Designing a nanobody against a bacterial glutaredoxin domain

A phenylalanine on a helix is the only aromatic residue in the site considered here, a patch of helix, loop and strand on a glutaredoxin domain-containing protein from Candidatus Omnitrophica bacterium 4484_70.2. The binder is a nanobody of 116 residues. All structures and effects on binding are computed, not measured.

Target sequence: MTNLKKDIYLKLMEEIILFSGEGCPACDEVKKHLKNPSRIKIVDVTKDEDYARLAFENDILAIPTVAIKTSDGIKKCELKFEGNTVKAKCGNKEIIL

Starting nanobody: QVQLQESGGGLVQPGGSLRLSCAASGDISSSLFLGWYRQSPGKQRELVATIFGNRIIIHVYSVKGRFTISRENAKNAWYLQMNSLKPEDTGVYYCHAYSSRTGQSWGQGTQVTVSS

Predicted complex (target, then binder):
């Protein structure tokens, strides 16, 4: 892989974050239906100061919430349950979680 | 170890309001996660809302826009304002405090009943 291709890949790389917390049945339901859990950064906004602050600063005021973090910032997504599949709609893009 | 005591529960009609208070026996001015949880019959205790510092507030979606958590440092207290109450909000409400340094503390609970 050339350095240019690697740089483009890293710039386009998206980090998927599930803002969650202990004692949240709706959060647990999302977690149970993840098809790609290793792809998802699951954080606890009731115990982790940095992620609680990150959520608040980006107008994420309720859980569960899925967002995509890129070099350009954080984009909040709409969660959808379709049968046993959970999807995130992030603007025009849909991701199977 | 901080001791916590809830007050303000009661019986209310659907659409009504209640305000819960949590009084702490010790200093809560440090960086704590202060919260409210509830337990409905036959269910596990679940998060309702949490506040970190003076203004970082997170709710679960089922109460977003209806419930508001707040804190009053001078009184070592925090509150849950509950508006537009529904029968589904019925349960025992517990106040909660957490930090990674001190662990967690729970109150004894206060009953909220939303019924016609």
């Amino acid at each position: 892989m050339t350095n240019l291709k690697k740089d483009i890949y890293l710039k386009l790389m998206e980090e998927i974050i599930l803002f969650s917390g202990e004692g949240c049945p709706a959060c647990d339901e999302v977690k149970k239906h993840l098809k790609n859990p290793s792809r998802i950064k699951i954080v606890d906004v009731t115990k982790d100061e940095d992620y609680a602050r990150l959520a608040f600063e980006n107008d994420i005021l309720a859980i569960p919430t899925v967002a995509i973090k890129t070099s350009d910032g954080i984009k909040k997504c709409e969660l959808k349950f379709e049968g046993n599949t959970v999807k995130a709609k992030c603007g025009n893009k849909e991701i199977i979680l | 170890q901080v001791q916590l005591q809830e007050s303000g529960g009661g019986l209310v009609q659907p659409g009504g309001s209640l305000r819960l208070s949590c009084a702490a026996s010790g200093d809560i001015s440090s960086s704590l996660f202060l919260g409210w949880y509830r337990q409905s019959p036959g269910k596990q205790r679940e998060l309702v809302a949490t506040i970190f510092g003076n203004r970082i507030i997170i709710h679960v979606y089922s109460v977003k826009g209806r419930f508001t958590i707040s804190r009053e440092n001078a009184k070592n207290a925090w509150y849950l304002q509950m508006n537009s109450l529904k029968p589904e909000d019925t349960g025992v409400y517990y106040c909660h405090a957490y930090s990674s340094r001190t662990g967690q503390s729970w109150g004894q609970g206060t009953q909220v009943t939303v019924s016609s």

Residues are numbered sequentially along each chain, not by an antibody scheme. Every mutation is in the nanobody, and each variant is compared with its parent, the best design so far.

1. What happens when F33M and R55I are made together? F33, in CDR1, lies against target T46, K47, D48, E49 and A52, where a loop runs into a helix, and R55, in CDR2, rests on target F56. The variant is predicted to bind far worse and cannot be placed reliably on the target. Losing the broad, rigid ring may matter, but either mutation could be responsible.

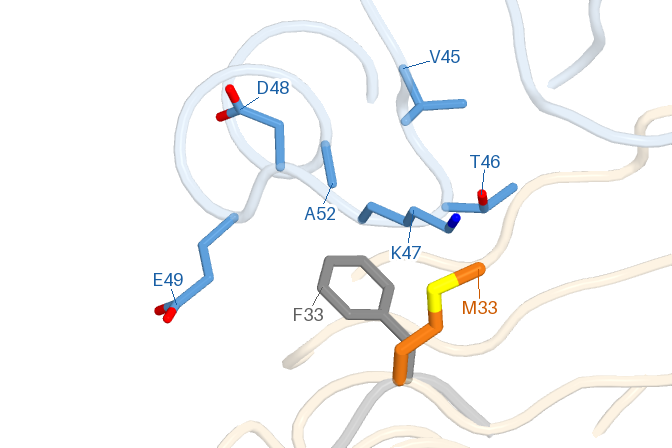
F33M laid onto the parent's pose near target T46 to E49 and A52, with the old side chain gray, the new one orange and target residues blue. Dashes in these pictures mark polar contacts in a single prediction; a bond that most other predictions lack is treated as absent in the text.

2. How does CDR2 respond to F52H with I58Y? F52 touches target E49, while I58 sits among target V45, L61, A62 and I63. This pair comes out far behind in the prediction, with no dependable binding pose. A bulky tyrosine with a polar tip may fit poorly among those aliphatic side chains, though the histidine could contribute too.

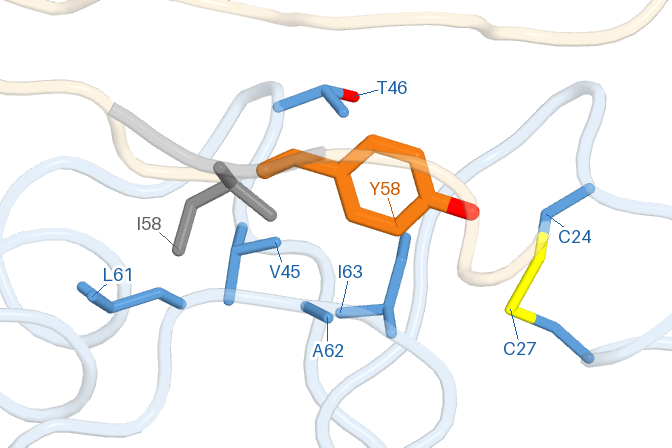
I58Y laid onto the parent's pose, with target residues including V45, L61, A62 and I63.

3. What about L32R with R55K? L32, in CDR1, makes no lasting contact with the target, and R55 leans on target F56. The variant is predicted to bind better and becomes the parent. K55 still leans on the same ring, and R32 finds no steady partner, so the contacts do not explain the gain.

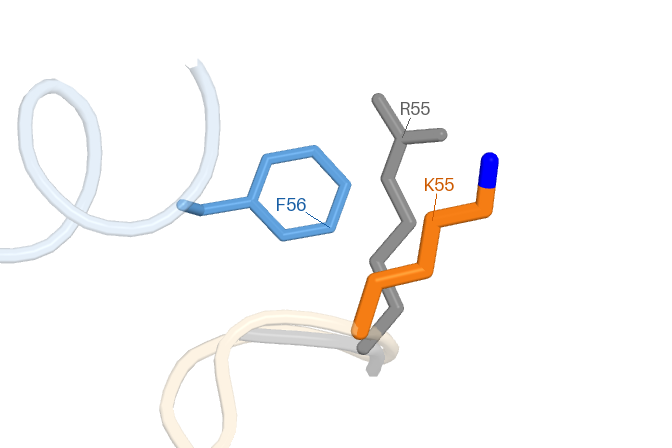
R55K beside target F56.

4. What does one added hydroxyl do? F33Y alone alters the ring that covers target T46 to E49 and A52. Predicted binding is far worse, and the nanobody's position becomes uncertain. Here the cause is a single mutation. The ring probably fits closely enough that a hydroxyl either lacks room or is buried without a hydrogen-bond partner.

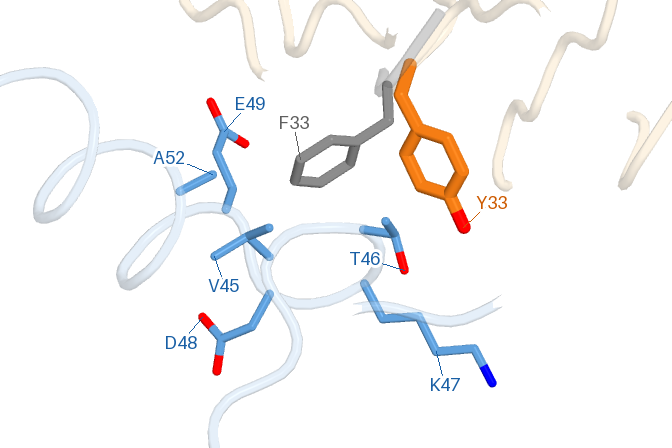
F33Y beside target V45 to E49 and A52.

5. Does the answer change if F33Y comes with T50Y? F33 and the small CDR2 residue T50 both touch target T46. Again the variant falls far behind in the prediction, and no convincing complex emerges. The second tyrosine fails to rescue the first, and two enlarged side chains may crowd the same target loop.

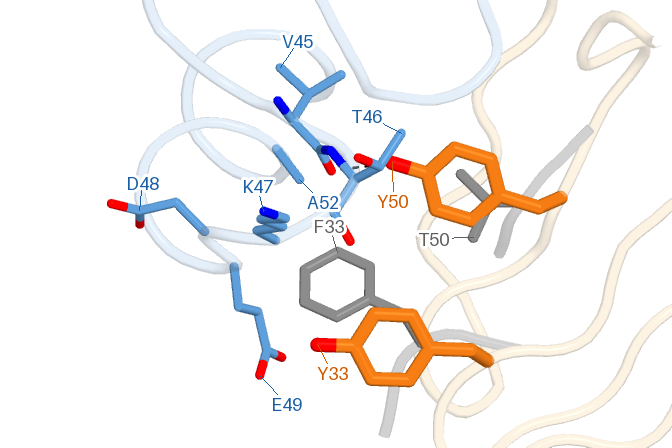
F33Y and T50Y with target V45 to E49 and A52.

6. What follows from F33L with K55M? These put nonaromatic, hydrophobic side chains where F33 spans target T46 to E49 and A52 and where K55 meets target F56. The variant is predicted to bind far worse. L33 only grazes target T46, and M55 scarcely reaches target F56. Nanobody R32 gains a salt bridge to target E49, and nanobody F52 picks up target T46 and A52, but nanobody L47 and T50 lose target T46, and I58 loses target A62. The interface seems to shift, with new contacts that do not repay the lost ones.

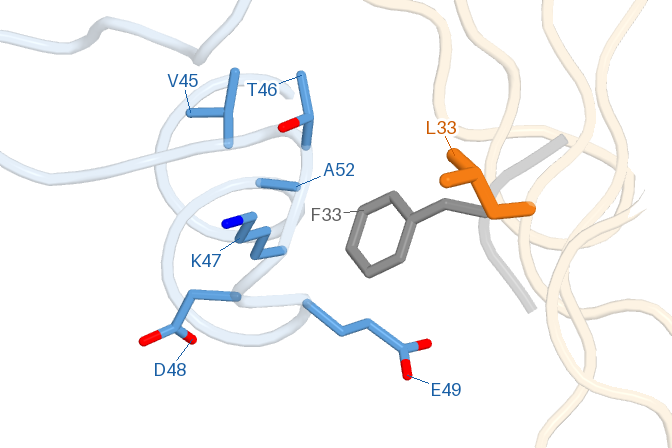
F33L near target V45 to E49 and A52.

7. Suppose two rings are replaced at once, by F33A and F52D: what then? Both touch target E49, and F33 also covers the loop before it. The prediction puts this variant far behind, without a trustworthy pose. Alanine would leave much of the loop uncovered, and aspartate would bring negative charge near a target glutamate. Either could account for the loss.

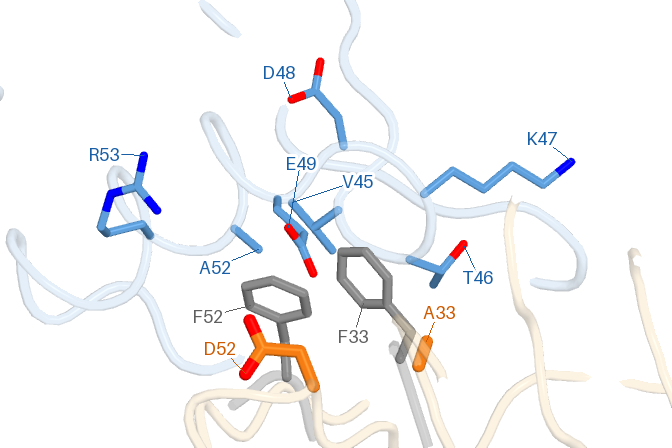
F33A and F52D with target V45 to E49, A52 and R53.

8. How does F33L fare alongside K55R? F33 again starts on target T46 to E49 and A52, and K55, on target F56, returns to its original arginine. Binding is predicted to be far worse. L33 keeps only target T46, while R55 just brushes target F56 and E57. Nanobody F52 now reaches target T46, K47 and D48, but T50 loses target T46, I58 loses target A62, and framework Y61 loses its hydrogen bond to target T65. In both leucine variants of this parent, the F52 ring appears to move toward the vacated loop, perhaps unsettling the rest.

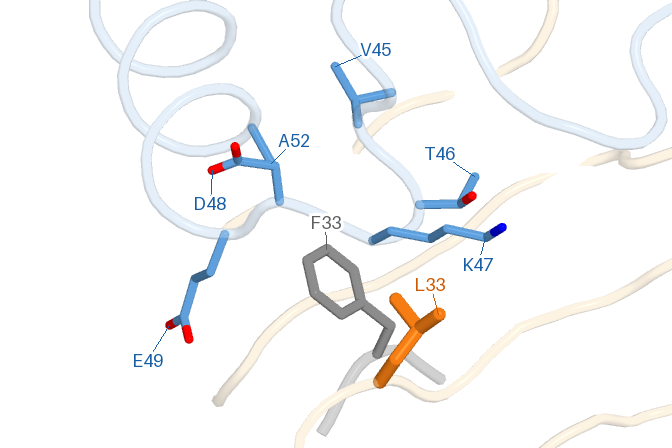
F33L with target V45 to E49 and A52.

9. What is the effect of I57T, at a CDR2 residue that only skims target L61? The variant comes out ahead in the prediction and is the new parent. T57 itself makes only glancing contact with target F56 and L61. Elsewhere, nanobody F52 gains target A52, and nanobody R32 settles against target E49, although near the like charge of target R53. The benefit is probably indirect, arising from how the loops sit against the helix.

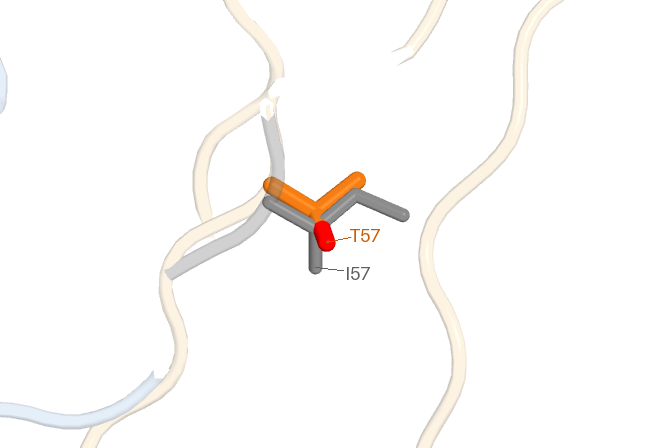
I57T, with no target residue close enough to be drawn.

10. Where do F52L and H59Y lead? In this parent F52 touches target E49, A52 and R53, while H59, in CDR2, forms backbone hydrogen bonds with target L61 and I63. The pair is predicted to bind better, and both mutations are carried forward. L52 touches only target E49, and nanobody I58 loses target A62. Y59 keeps both hydrogen bonds, as a new side chain can when the bonds belong to the main chain. These contacts give no clear reason for the gain, and neither mutation can claim it alone.

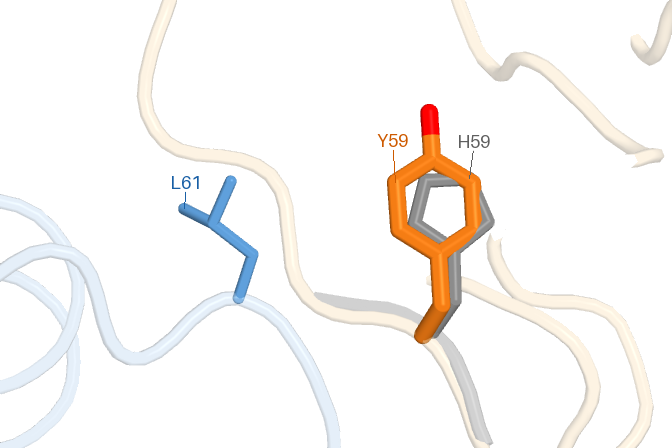
H59Y beside target L61.

11. What if a positive charge is moved, through R32L and I58K? R32 now forms a salt bridge with target E49, and I58 nestles against target V45 and I63. This variant lands far behind in the prediction and has no reliable pose. Burying a lysine among hydrophobic side chains is likely to be costly, and removing the salt bridge may add to the cost.

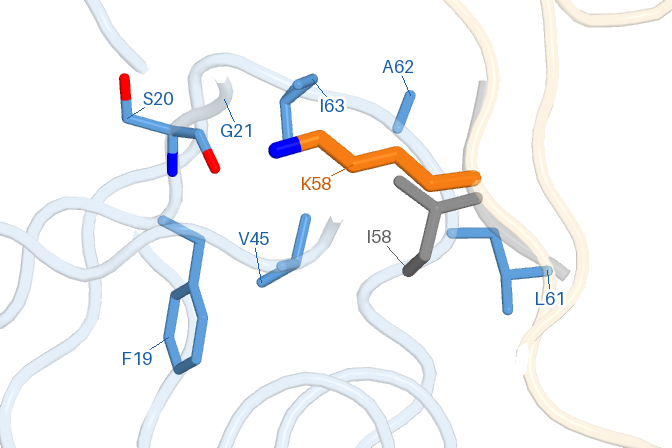
I58K laid onto the parent's pose, with target residues including F19, V45, L61 and I63.

12. What does restoring two starting residues do, with R32L and L52F? R32 and L52 both contact target E49, the arginine through its salt bridge. The variant is predicted to bind worse. F52 still touches that glutamate, but L32 has no stable contact. The lost charge pair is a plausible cause, though the returning ring may share in it.

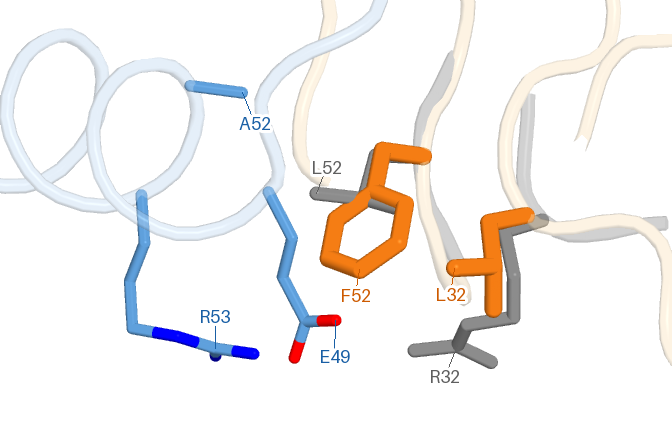
L52F and R32L with target E49, A52 and R53.

13. How does the target helix receive I56R? I56, in CDR2, lies across target A52, R53 and F56. The mutation comes out behind in the prediction. R56 still touches target R53 and F56 but loses A52, while nanobody I58 regains target A62. The new positive charge sits close to that of target R53, so repulsion probably joins the loss of compact hydrophobic packing.

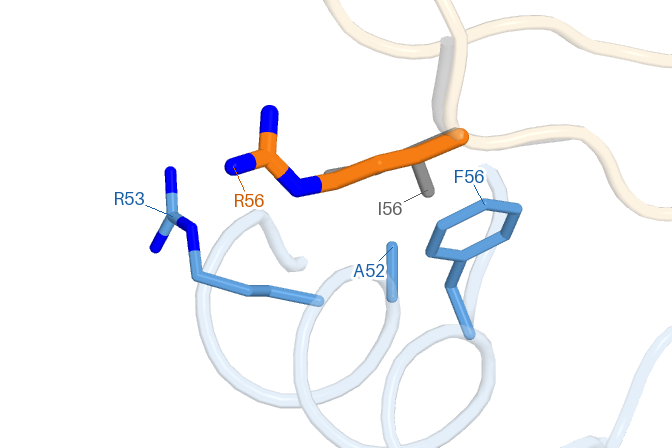
I56R beside target A52, R53 and F56.

14. What comes of K55S with I58K? By now K55 only lightly touches target F56, and I58 contacts target V45 and I63. Predicted binding is far worse, with no settled placement for the nanobody. Since K55 has little contact to lose, suspicion falls mainly on the lysine introduced at the hydrophobic patch.

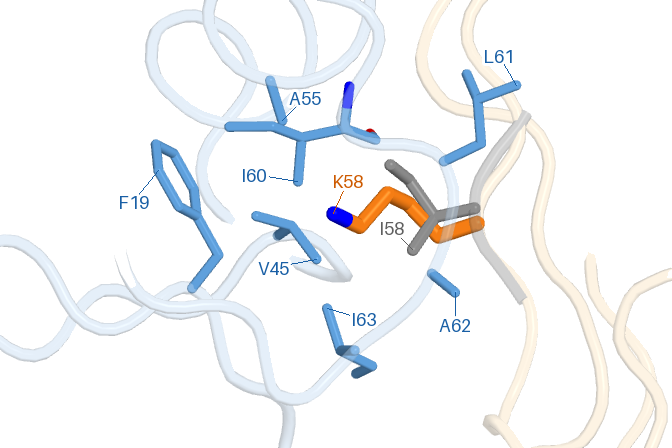
I58K laid onto the parent's pose, with target residues including V45, I60, L61 and I63.

15. And if I58K is paired with Y59H? I58 rests on target V45 and I63, and Y59 bonds to the backbone of target L61 and I63. This variant also trails far behind in the prediction and lacks a credible pose. Histidine makes those same bonds in earlier parents, which points again to the lysine. I58K is never tested alone, but it gives the same result with three different partners.

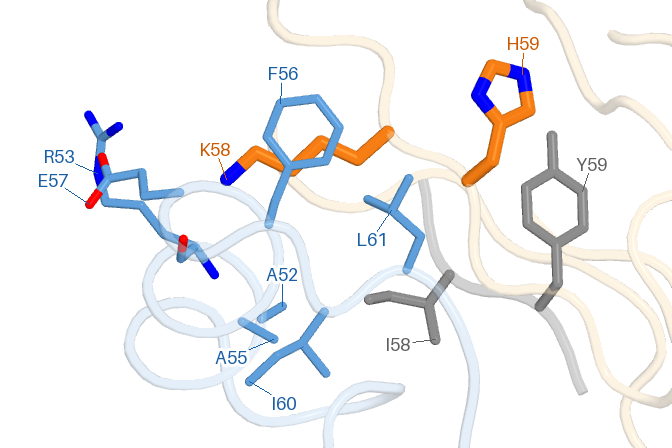
I58K and Y59H laid onto the parent's pose, with target residues including A52, F56, I60 and L61.

16. What happens when R32T accompanies F33L? R32 holds the salt bridge to target E49, and F33 covers target T46 to E49 and A52. The variant comes out about level in the prediction, so the parent stays. T32 has no lasting contact, but L33 keeps target T46 to E49. Nanobody I58 gains target A52 and A62, and framework K64 gains target L61. Leucine can evidently cover the loop in this setting, perhaps because nanobody position 52 no longer has a ring to compete for it, though other residues differ too.

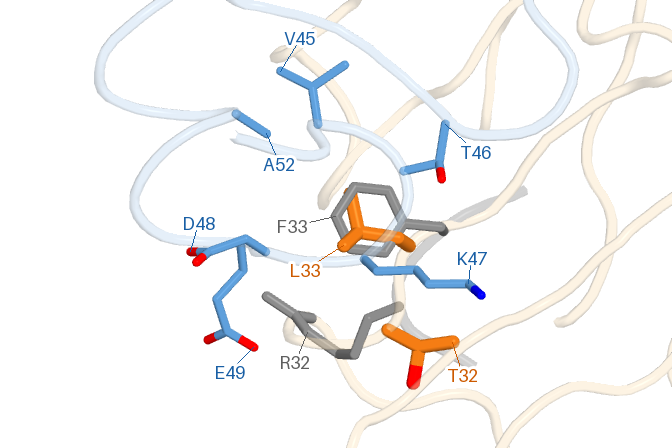
F33L and R32T with target V45 to E49 and A52.

The best design overall is variant 10, which carries L32R, F52L, R55K, I57T and H59Y. It is predicted to bind far better than the starting nanobody, and its interface is modelled with confidence.

Final nanobody: QVQLQESGGGLVQPGGSLRLSCAASGDISSSRFLGWYRQSPGKQRELVATILGNKITIYVYSVKGRFTISRENAKNAWYLQMNSLKPEDTGVYYCHAYSSRTGQSWGQGTQVTVSS

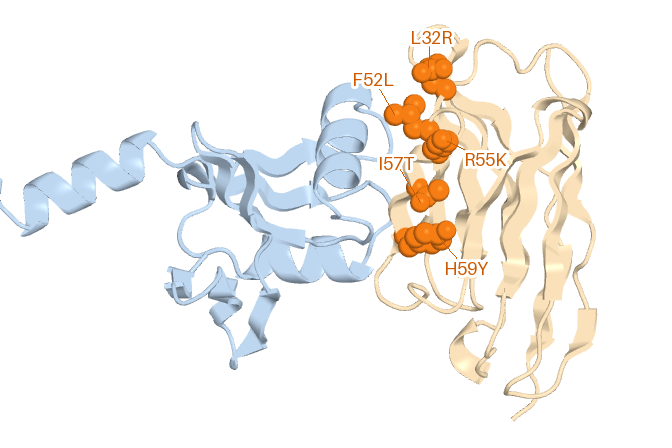
The whole final complex, with the target pale blue, the nanobody pale orange and side chains that differ from the start as orange spheres.

What, then, does this target want from a binder? The predictions favor hydrophobic side chains at three nanobody positions: F33 over target T46 to E49 and A52, I56 against the helix at target A52, R53 and F56, and I58 on target V45 and I63. Phenylalanine is the most dependable choice at position 33, where leucine holds level in only one setting. Around these, the predictions favor R32 and L52 together beside target E49, although the salt bridge is not indispensable, and threonine at nanobody position 57. K55 and Y59 belong to favorable pairs, with their separate effects unknown.

Backbone hydrogen bonds also carry the modelled interface, joining nanobody Y59 to target L61 and I63, nanobody Y61 to target I63, and nanobody L47 to target G23. Y61 also bonds to target T65, while nanobody E46, T50, K64 and Y98 touch target P25, T46, A62 and K47, respectively. The framework and CDR3 contacts are never mutated, so their preferences remain untested.

The predictions argue against tyrosine at nanobody position 33 and against arginine at position 56, next to target R53. On the weaker evidence of paired mutations, they also discourage methionine or alanine at position 33, and lysine or tyrosine at position 58.